Minibinder variants against a TIGR03668 family F420-dependent oxidoreductase

The target is a TIGR03668 family PPOX class F420-dependent oxidoreductase, and the chain shown may be only one domain of it. The binder is a 63-residue helical minibinder.

Target sequence: MRSDLMEFVIGQRVARMASVDTNGRPHVVPICFVLDGTSVIYSAIDLKPKSVETKNLRRVRNIANNPSVSILLDRYTEDWAQLGFVILHGAAKVLAQGAERNRAEDLLRKKYSQYEKLLQPGAPMIKINVGRITSWGNLTGVSD

Starting binder sequence: DDEAEREALRLLRELFEELGVSADERRRIEEAARRFYASDSGSDPDEEDDFLDSIFTWLISRR

Modelled complex:
Amino acid sequence: MRSDLMEFVIGQRVARMASVDTNGRPHVVPICFVLDGTSVIYSAIDLKPKSVETKNLRRVRNIANNPSVSILLDRYTEDWAQLGFVILHGAAKVLAQGAERNRAEDLLRKKYSQYEKLLQPGAPMIKINVGRITSWGNLTGVSD
Amino acid sequence: DDEAEREALRLLRELFEELGVSADERRRIEEAARRFYASDSGSDPDEEDDFLDSIFTWLISRR
Repeated sequence: MRSDLMEFVIGQRVARMASVDTNGRPHVVPICFVLDGTSVIYSAIDLKPKSVETKNLRRVRNIANNPSVSILLDRYTEDWAQLGFVILHGAAKVLAQGAERNRAEDLLRKKYSQYEKLLQPGAPMIKINVGRITSWGNLTGVSD
Repeated sequence: DDEAEREALRLLRELFEELGVSADERRRIEEAARRFYASDSGSDPDEEDDFLDSIFTWLISRR
């Protein structure tokens, strides 16, 4: 990943992840995420309504059936010379336990101090292996 | 559904306190929740999960 792409991705705090259900229908949700190295994204599966089991979440069911995902990161401002986006195309899977899951949790807690109280220890993680990258615009620009 | 809406508002208010959400943003989110539960989507567990997850994610991603 080029350094300007990496710095743009690292500087984002919310991304939008697209997945596809068994009927081919798109599903898009915002995610918190962390970039590890140049090719791996982690996002936590936290149980924000406590009545929902992890395996029942739509995005989890989708990636279990079809691991293809896309992640959009963008900067919109009314000064259009500053517009830019990055789309990460990759394959997702769930990490339920183990050393990689633990590392993903540590990385996410460093990026989001809010997770200190709001992320359950041992929560499952979504791992995205980034393959193809699409980008456009001013990746070093600034918001208004 | 009144019961699902009341439960969601209780969970959201707990989140508001933990994150220190402003009064304006609390009002906007609570109004959005009322509209969501009044709609056809409000009775769909998948749409409910997405709605609550999205609010949770947005609030966490802000400092």

The site on the target combines a greasy floor with a basic rim. V14, P30, I31, C32, Y112 and L118 offer nonpolar or aromatic surface, while R13, K48, K50, R58, R59, R61 and K117 supply positive charge. Two binder helices cover it. In the starting model, helix 1 places L11 on target P49, and L15, E18 and L19 on target L118. Helix 3 does more: its acidic residues D46, E47, D50 and D53 pair with target arginines and K48, while I60 packs among target C32, Y112, Q114, Y115 and L118. Both the structures and the outcomes below are computational predictions, which only experiments could confirm.

1. The first variant carried S54L, in helix 3 of the binder. It was disfavored by the calculation, a plain predicted loss, and the starting design remained the running best. S54 had packed on the target's P30. The replacement leucine could not be placed reliably, so its contacts are unknown. One plausible reason is size: leucine is much bulkier than serine, and the small residue already sat directly against the proline.

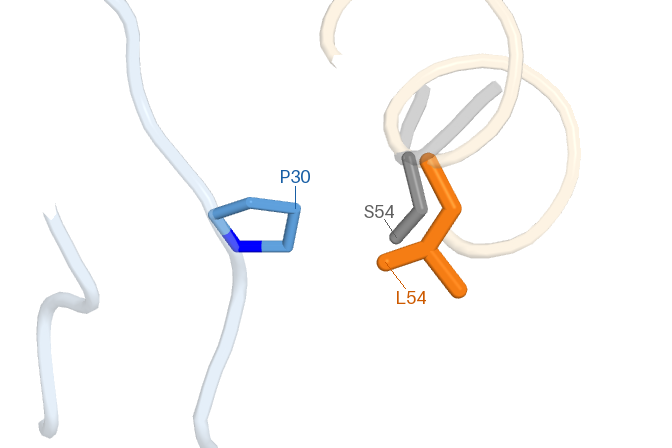
Close-up of S54L, with the old side chain gray, the new one orange and the target's P30 blue. Throughout, dashed lines are the polar contacts of just the one model drawn; only those that persist from model to model count as bonds in the text.

2. The next variant carried R63Q, at the binder's C-terminal end. It performed about the same as the running best, which was kept. R63 had placed its positive charge near the target's R13, an unfavorable pairing. Q63 removed that charge and made only slight contact with target R13 and Q114, while binder D53 gained packing on target L47. Since relieving the like charges brought no predicted gain, this end of the chain probably carries little weight.

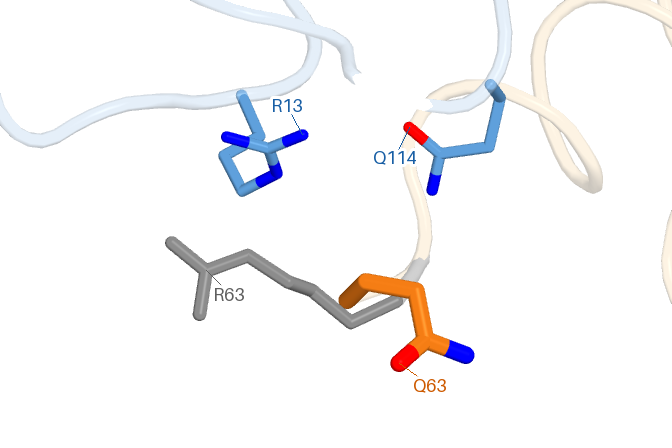
Close-up of R63Q beside the target's R13 and Q114.

3. This variant carried S61A, near the end of helix 3. It outperformed the starting design in silico by a large margin and became the running best, so A61 was carried forward. The backbone of residue 61 hydrogen-bonded to the target's R13 both before and after. The serine's packing on target V14 disappeared, as did E18's packing on target L118 and a backbone hydrogen bond from I60 to target Q114. A contact tally therefore doesn't account for the gain. Alanine's small, nonpolar side chain may simply suit this greasy neighborhood better than a hydroxyl.

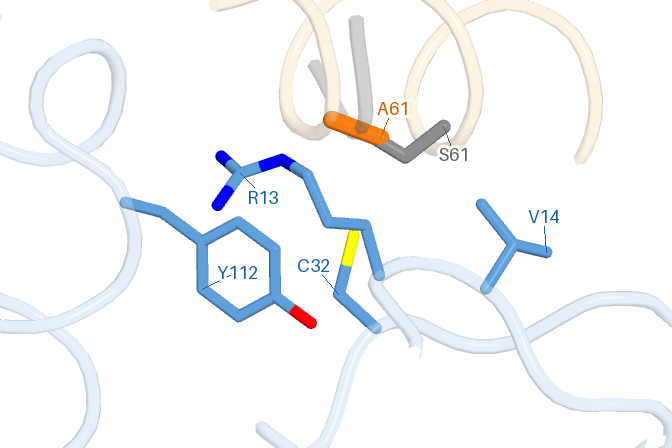
Close-up of S61A with the target's R13, V14, C32 and Y112.

4. Three helix 3 replacements came together here: D46N, E47Q and F56Y. The calculation saw no real difference from the running best, and none was kept. Binder D46 had formed a salt bridge with target R61; N46 hydrogen-bonded to that arginine and packed on target R58. E47 had a salt bridge with target R58, and Q47 had no lasting contact. F56 had only grazed the target's D46, whereas Y56 hydrogen-bonded to it and also packed on target L118. D49 lost its packing on target L57. New polar contacts may have offset the lost charge pairs, but the replacements can't be separated.

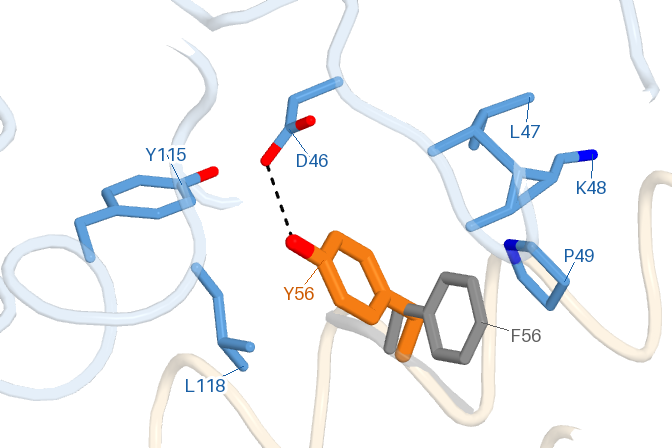
Close-up of F56Y with the target's D46, L47, K48, P49, Y115 and L118.

5. The variant with E18L, in helix 1, came out level with the running best, which stayed unchanged. E18 had used its backbone to hydrogen-bond to the target's K117 and had packed on the same lysine. L18 did both as well. Because the hydrogen bond comes from the backbone, it survives a change of side chain, which probably explains why swapping an acid for a nonpolar residue mattered so little.

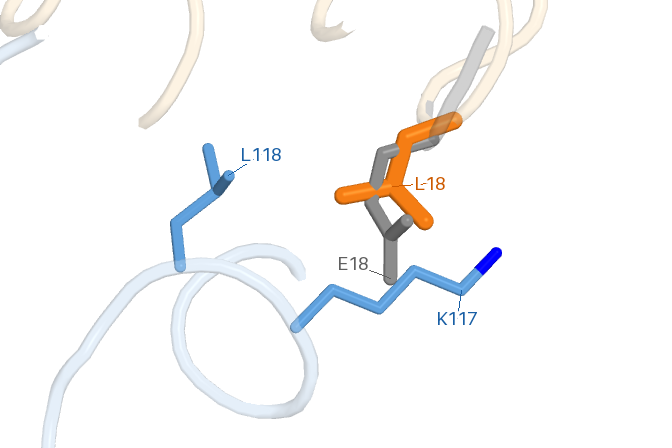
Close-up of E18L with the target's K117 and L118.

6. This variant combined L19Q in helix 1 with D50E and A61T in helix 3. It was predicted to destabilize the complex severely, and nothing was carried forward. L19 had packed on target Q114 and L118. D50 had hydrogen-bonded to target H27, packed on H27 and V29, and formed a salt bridge with R58. A61 had supplied its backbone hydrogen bond to R13. None of the new residues could be placed with confidence. D50E preserves the charge, so charge loss at that position can't be the cause, and the blame can't be divided among the three.

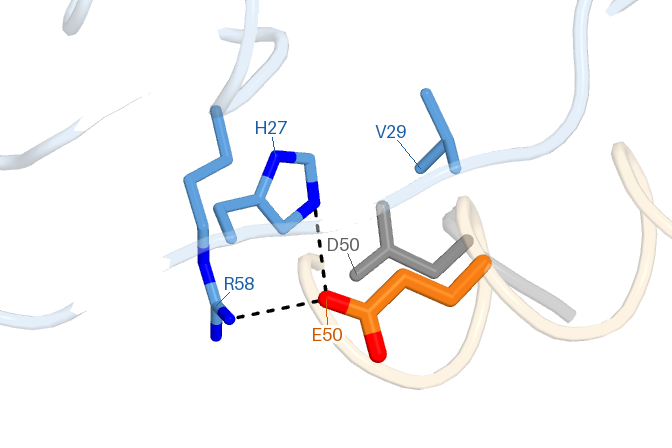
Close-up of D50E with the target's H27, V29 and R58.

7. The replacement here was L52A, in helix 3. The predicted loss was large, and the running best stood. The contacts explain little of it: L52 had no lasting contact with the target, and A52 only grazed target P49. Elsewhere, binder D46 gained packing on target R58, while L19 lost its packing on target L118. The leucine may matter more for packing within the binder than for touching the target, though that is only an inference from its size and nonpolar character.

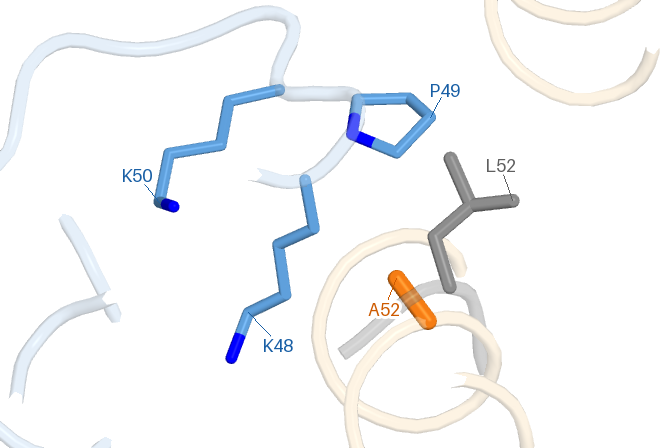
Close-up of L52A with the target's K48, P49 and K50.

8. D50N was tested alone in helix 3, and the variant underperformed badly in silico, leaving the running best in place. N50 kept the hydrogen bond to the target's H27 but lost the packing on H27 and V29 and the salt bridge with R58. E47 also lost its salt bridge with R58, and I60 its packing on target Q114. Several contacts appeared in exchange: D46 packed on R58, D49 formed a salt bridge with target R59, and L52 packed on target P49. They evidently did not compensate. Asparagine is close to aspartate in size but neutral, so the missing negative charge is the likeliest reason.

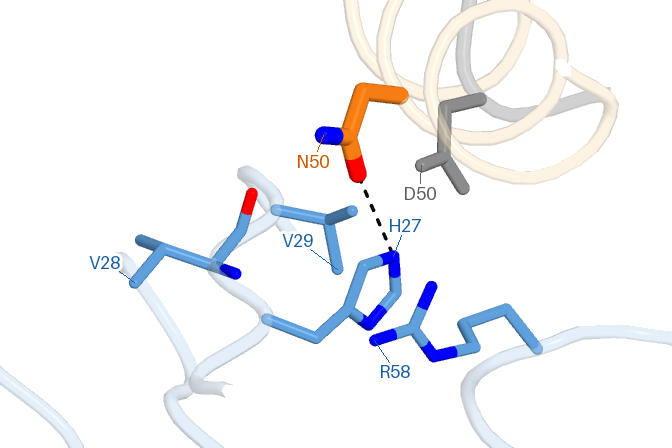
Close-up of D50N with the target's H27, V28, V29 and R58.

9. E18D returned to helix 1 with a shorter acid. The prediction was essentially unchanged, and E18 stayed in the running best. D18 kept both the backbone hydrogen bond to the target's K117 and the packing on that lysine. Together with the neutral result for E18L, this suggests that neither the length nor the charge of this side chain matters much.

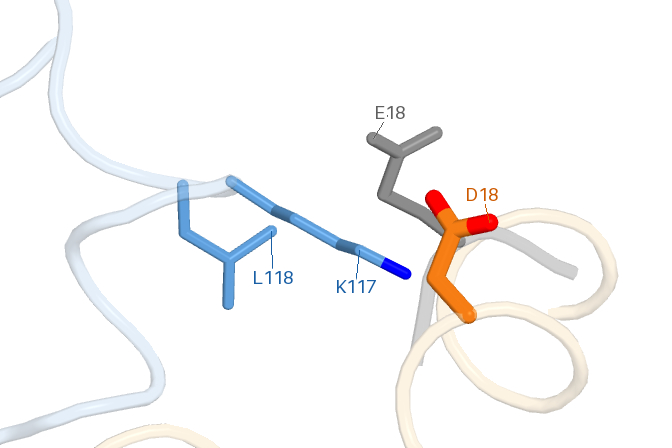
Close-up of E18D with the target's K117 and L118.

10. I60F, near the end of helix 3, was a single replacement that the calculation strongly disfavored, so the running best held. I60 had packed against target C32, Y112, Q114, Y115 and L118, the widest set of contacts made by any one binder residue. F60 could not be placed reliably. The likely problem is bulk: a position already surrounded by five target residues may have no room for an aromatic ring.

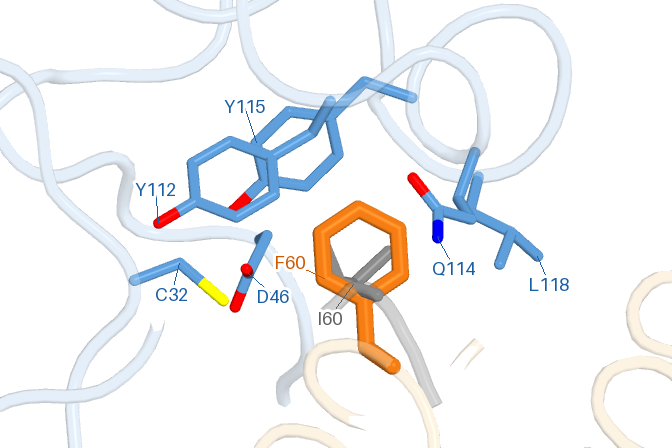
Close-up of I60F with the target's C32, D46, Y112, Q114, Y115 and L118.

11. Helix 3 received D46Y, D53A and F56V together. The variant was predicted to bind less well, a plain loss, and none of the three was kept. Y46 packed on target R58 and R61 and hydrogen-bonded to R61, replacing the salt bridge that binder D46 had made with R61. D53 had a salt bridge with target R59, which A53 only grazed. F56 had barely met target D46, while V56 packed on target L47. E47 lost its salt bridge with R58. In helix 1, E7 gained packing on target P49 and hydrogen bonds to the side chain and backbone of target S51. The loss of negative charge facing the arginines may outweigh these gains, but no single replacement can be blamed.

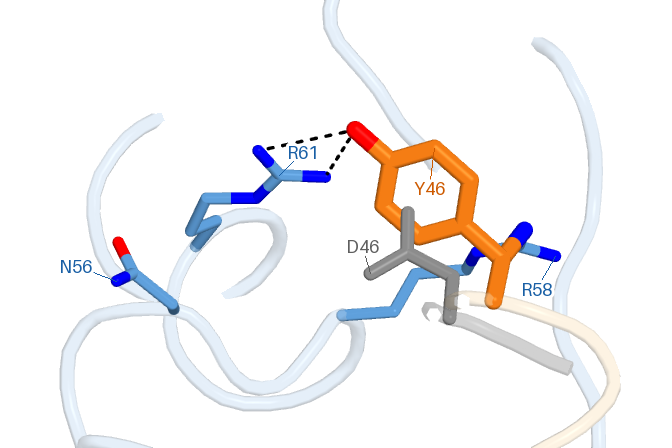
Close-up of D46Y with the target's N56, R58 and R61.

12. This variant joined L19W in helix 1 to D46I and I60Y in helix 3. It fell far below the running best in silico, and all three were dropped. The original residues had covered target Q114 and L118 (L19), bridged to target R61 (D46) and filled the site around C32, Y112, Q114, Y115 and L118 (I60). No replacement had a trustworthy position. I60Y again puts a bulky ring where I60F alone had failed, so it may well have contributed, though the other two can't be cleared.

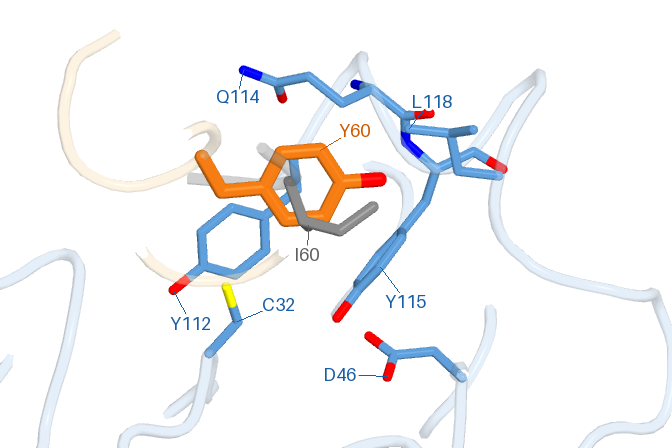
Close-up of I60Y with the target's C32, D46, Y112, Q114, Y115 and L118.

13. W58Y exchanged one aromatic residue for another in helix 3. The variant was favored by the calculation, a plain predicted gain, and it became the running best, now carrying both A61 and Y58. W58 had packed on the target's V14. Y58 kept that contact and added packing on target P30. A smaller aromatic side chain may fit better between these two nonpolar residues.

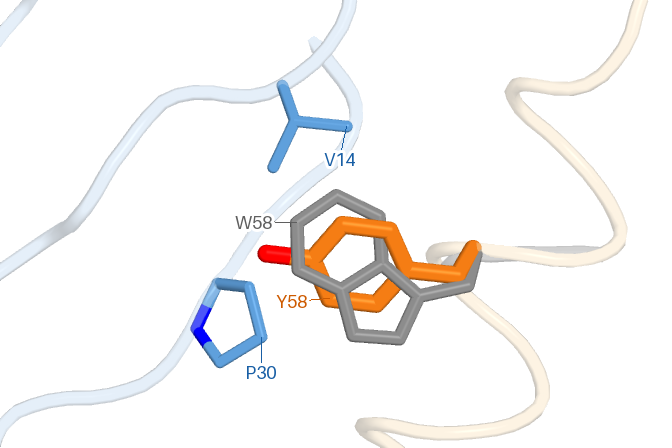
Close-up of W58Y with the target's V14 and P30.

14. D50M put a nonpolar side chain at the acidic position in helix 3. It was predicted to weaken the complex, a plain loss, and D50 stayed. M50 still packed on target H27 and V29, but the hydrogen bond to H27 and the salt bridge with R58 were gone. Binder D46 gained a salt bridge with R58 as E47 lost one. Packing alone thus seems a poor substitute for a negative charge here, consistent with the loss seen for D50N.

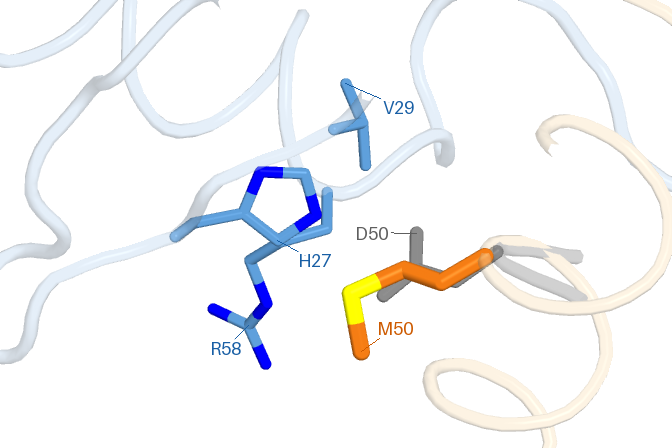
Close-up of D50M with the target's H27, V29 and R58.

15. E7A in helix 1 was combined with I60F and A61Q in helix 3. The outcome was a large predicted loss, and the running best was unchanged. E7 had packed on the target's K50, I60 had filled its usual five-residue surround, and A61 had made its backbone hydrogen bond to R13. None of the new side chains was placed dependably. I60F had already failed badly by itself, so its bulk is a sufficient explanation, and the result says little about E7A or A61Q.

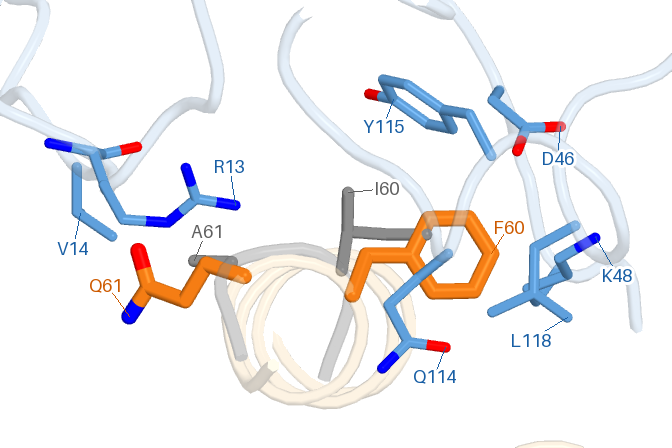
Close-up of I60F and A61Q, with the variant laid onto the earlier design's pose, near the target's R13, V14, D46, K48, Q114, Y115 and L118.

16. Here A8D in helix 1 accompanied E47Y and I60N in helix 3. The complex was predicted to be strongly destabilized, and nothing carried over. A8 had no lasting contact with the target, E47 had a salt bridge with target R58, and I60 had its broad nonpolar packing. The new residues had no dependable positions. Asparagine is polar and would suit I60's surroundings poorly, but the other replacements may share the responsibility.

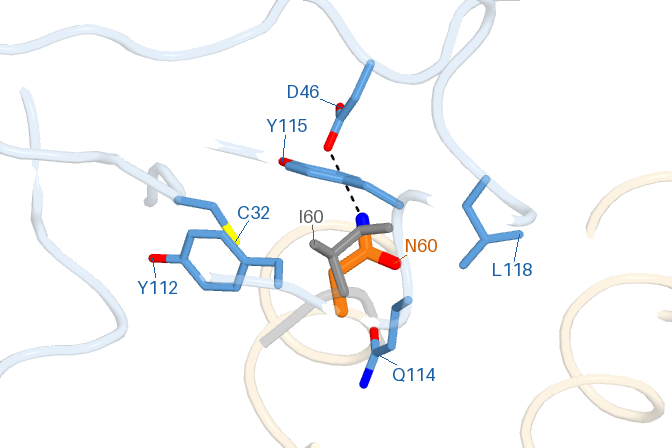
Close-up of I60N with the target's C32, D46, Y112, Q114, Y115 and L118.

17. The variant with E7D in helix 1, and D50K and A61V in helix 3, was also strongly disfavored, and the running best remained. E7 had packed on target K50, D50 had contacted H27, V29 and R58, and A61 had hydrogen-bonded to R13 through its backbone. All three replacements lacked a reliable position. D50K would set a positive charge near target R58, a likely source of repulsion, although the separate contributions are unresolved.

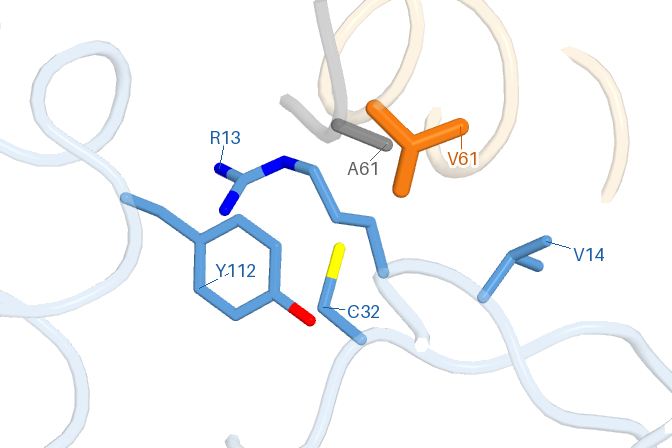
Close-up of A61V with the target's R13, V14, C32 and Y112.

18. L11I and E18W in helix 1 were paired with D50N in helix 3. This variant underperformed by a wide margin, and none was retained. L11 had lightly touched target K48 and P49, and I11 had no lasting contact. W18 packed on target K117 and L118 but lost E18's backbone hydrogen bond to K117. N50 kept its hydrogen bond to H27 and packing there, but not the packing on V29 or the salt bridge with R58. Binder D46 picked up a salt bridge with R58, E47 lost one, and I60 lost its packing on Q114. D50N had been very costly alone, so the missing charge probably accounts for much of this result.

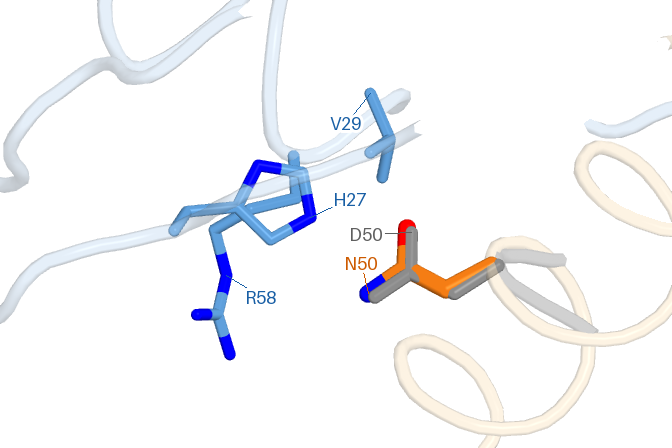
Close-up of D50N with the target's H27, V29 and R58.

19. E18L in helix 1 came with D49A and F56L in helix 3. The variant outperformed the running best in silico, a plain gain, and all three replacements were carried forward. L18 kept the backbone hydrogen bond to target K117. D49 had packed on target L57, while A49 packed on target V52. F56 had packed on target K48, and L56 made only light contact with target D46, K48 and L118. The contacts barely explain the improvement. E18L had been neutral alone in an earlier background, but D49A and F56L were never isolated, so the credit stays with the group.

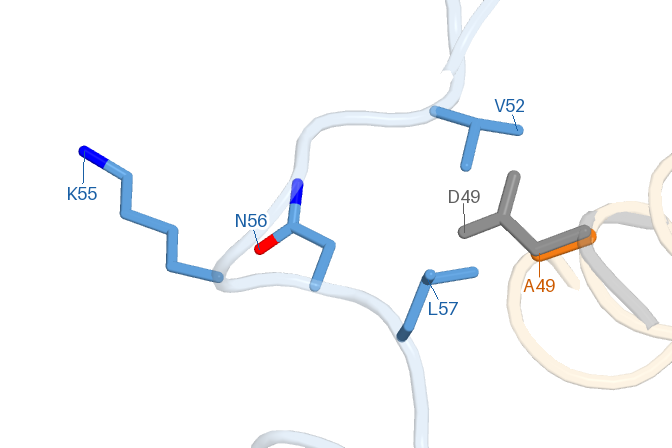
Close-up of D49A with the target's V52, K55, N56 and L57.

That variant is the overall best. It differs from the start by E18L, D49A, F56L, W58Y and S61A, and its predicted advantage over the starting design is large.

Final binder sequence: DDEAEREALRLLRELFELLGVSADERRRIEEAARRFYASDSGSDPDEEADFLDSILTYLIARR

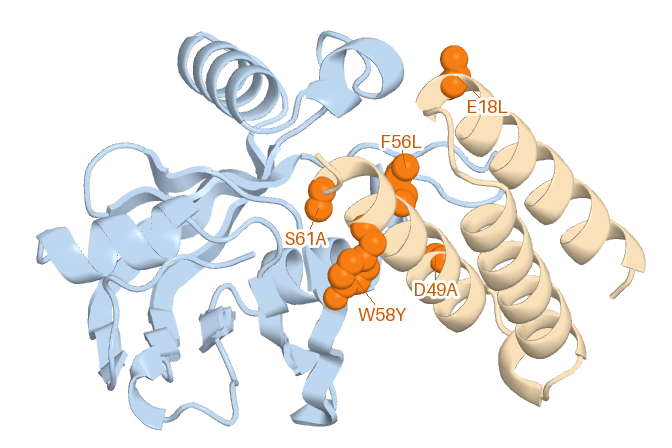
The whole final complex, with the target pale blue, the binder pale orange and the side chains that differ from the start shown as orange spheres.

The predictions favor a binder that meets this target's basic rim with acid and its nonpolar floor with compact, well-fitted side chains. Helix 3 carries most of the interface. Position 50 calls for aspartate, which reaches H27, V29 and R58 of the target: neutral asparagine and methionine each lost when tested alone, and glutamate and lysine appeared only in failing combinations. Position 60 calls for isoleucine. Phenylalanine failed there alone, and tyrosine and asparagine failed in company, so bulky rings and probably polar groups are best avoided.

Position 61 favors alanine over serine, while threonine, valine and glutamine remain unresolved because they were only tried alongside other changes. Position 58 favors tyrosine over tryptophan, against target V14 and P30. Position 54 favors small serine over leucine beside P30. Leucine at 52 is worth keeping even though it hardly meets the target.

Other positions are less settled. Acids at 46, 47 and 53 face target arginines and look sensible, yet a group containing D46N and E47Q was neutral, so no single salt bridge there is proven essential. Position 18 tolerates glutamate, aspartate or leucine, since its main contact comes from the backbone. In helix 1, L19 packs on target Q114 and L118, and its replacements failed only in groups. Alanine at 49 and leucine at 56 belong to a favorable set, but their individual value is unknown. Above all, the predictions warn against giving up the negative charge at 50 or crowding the snug site around 60.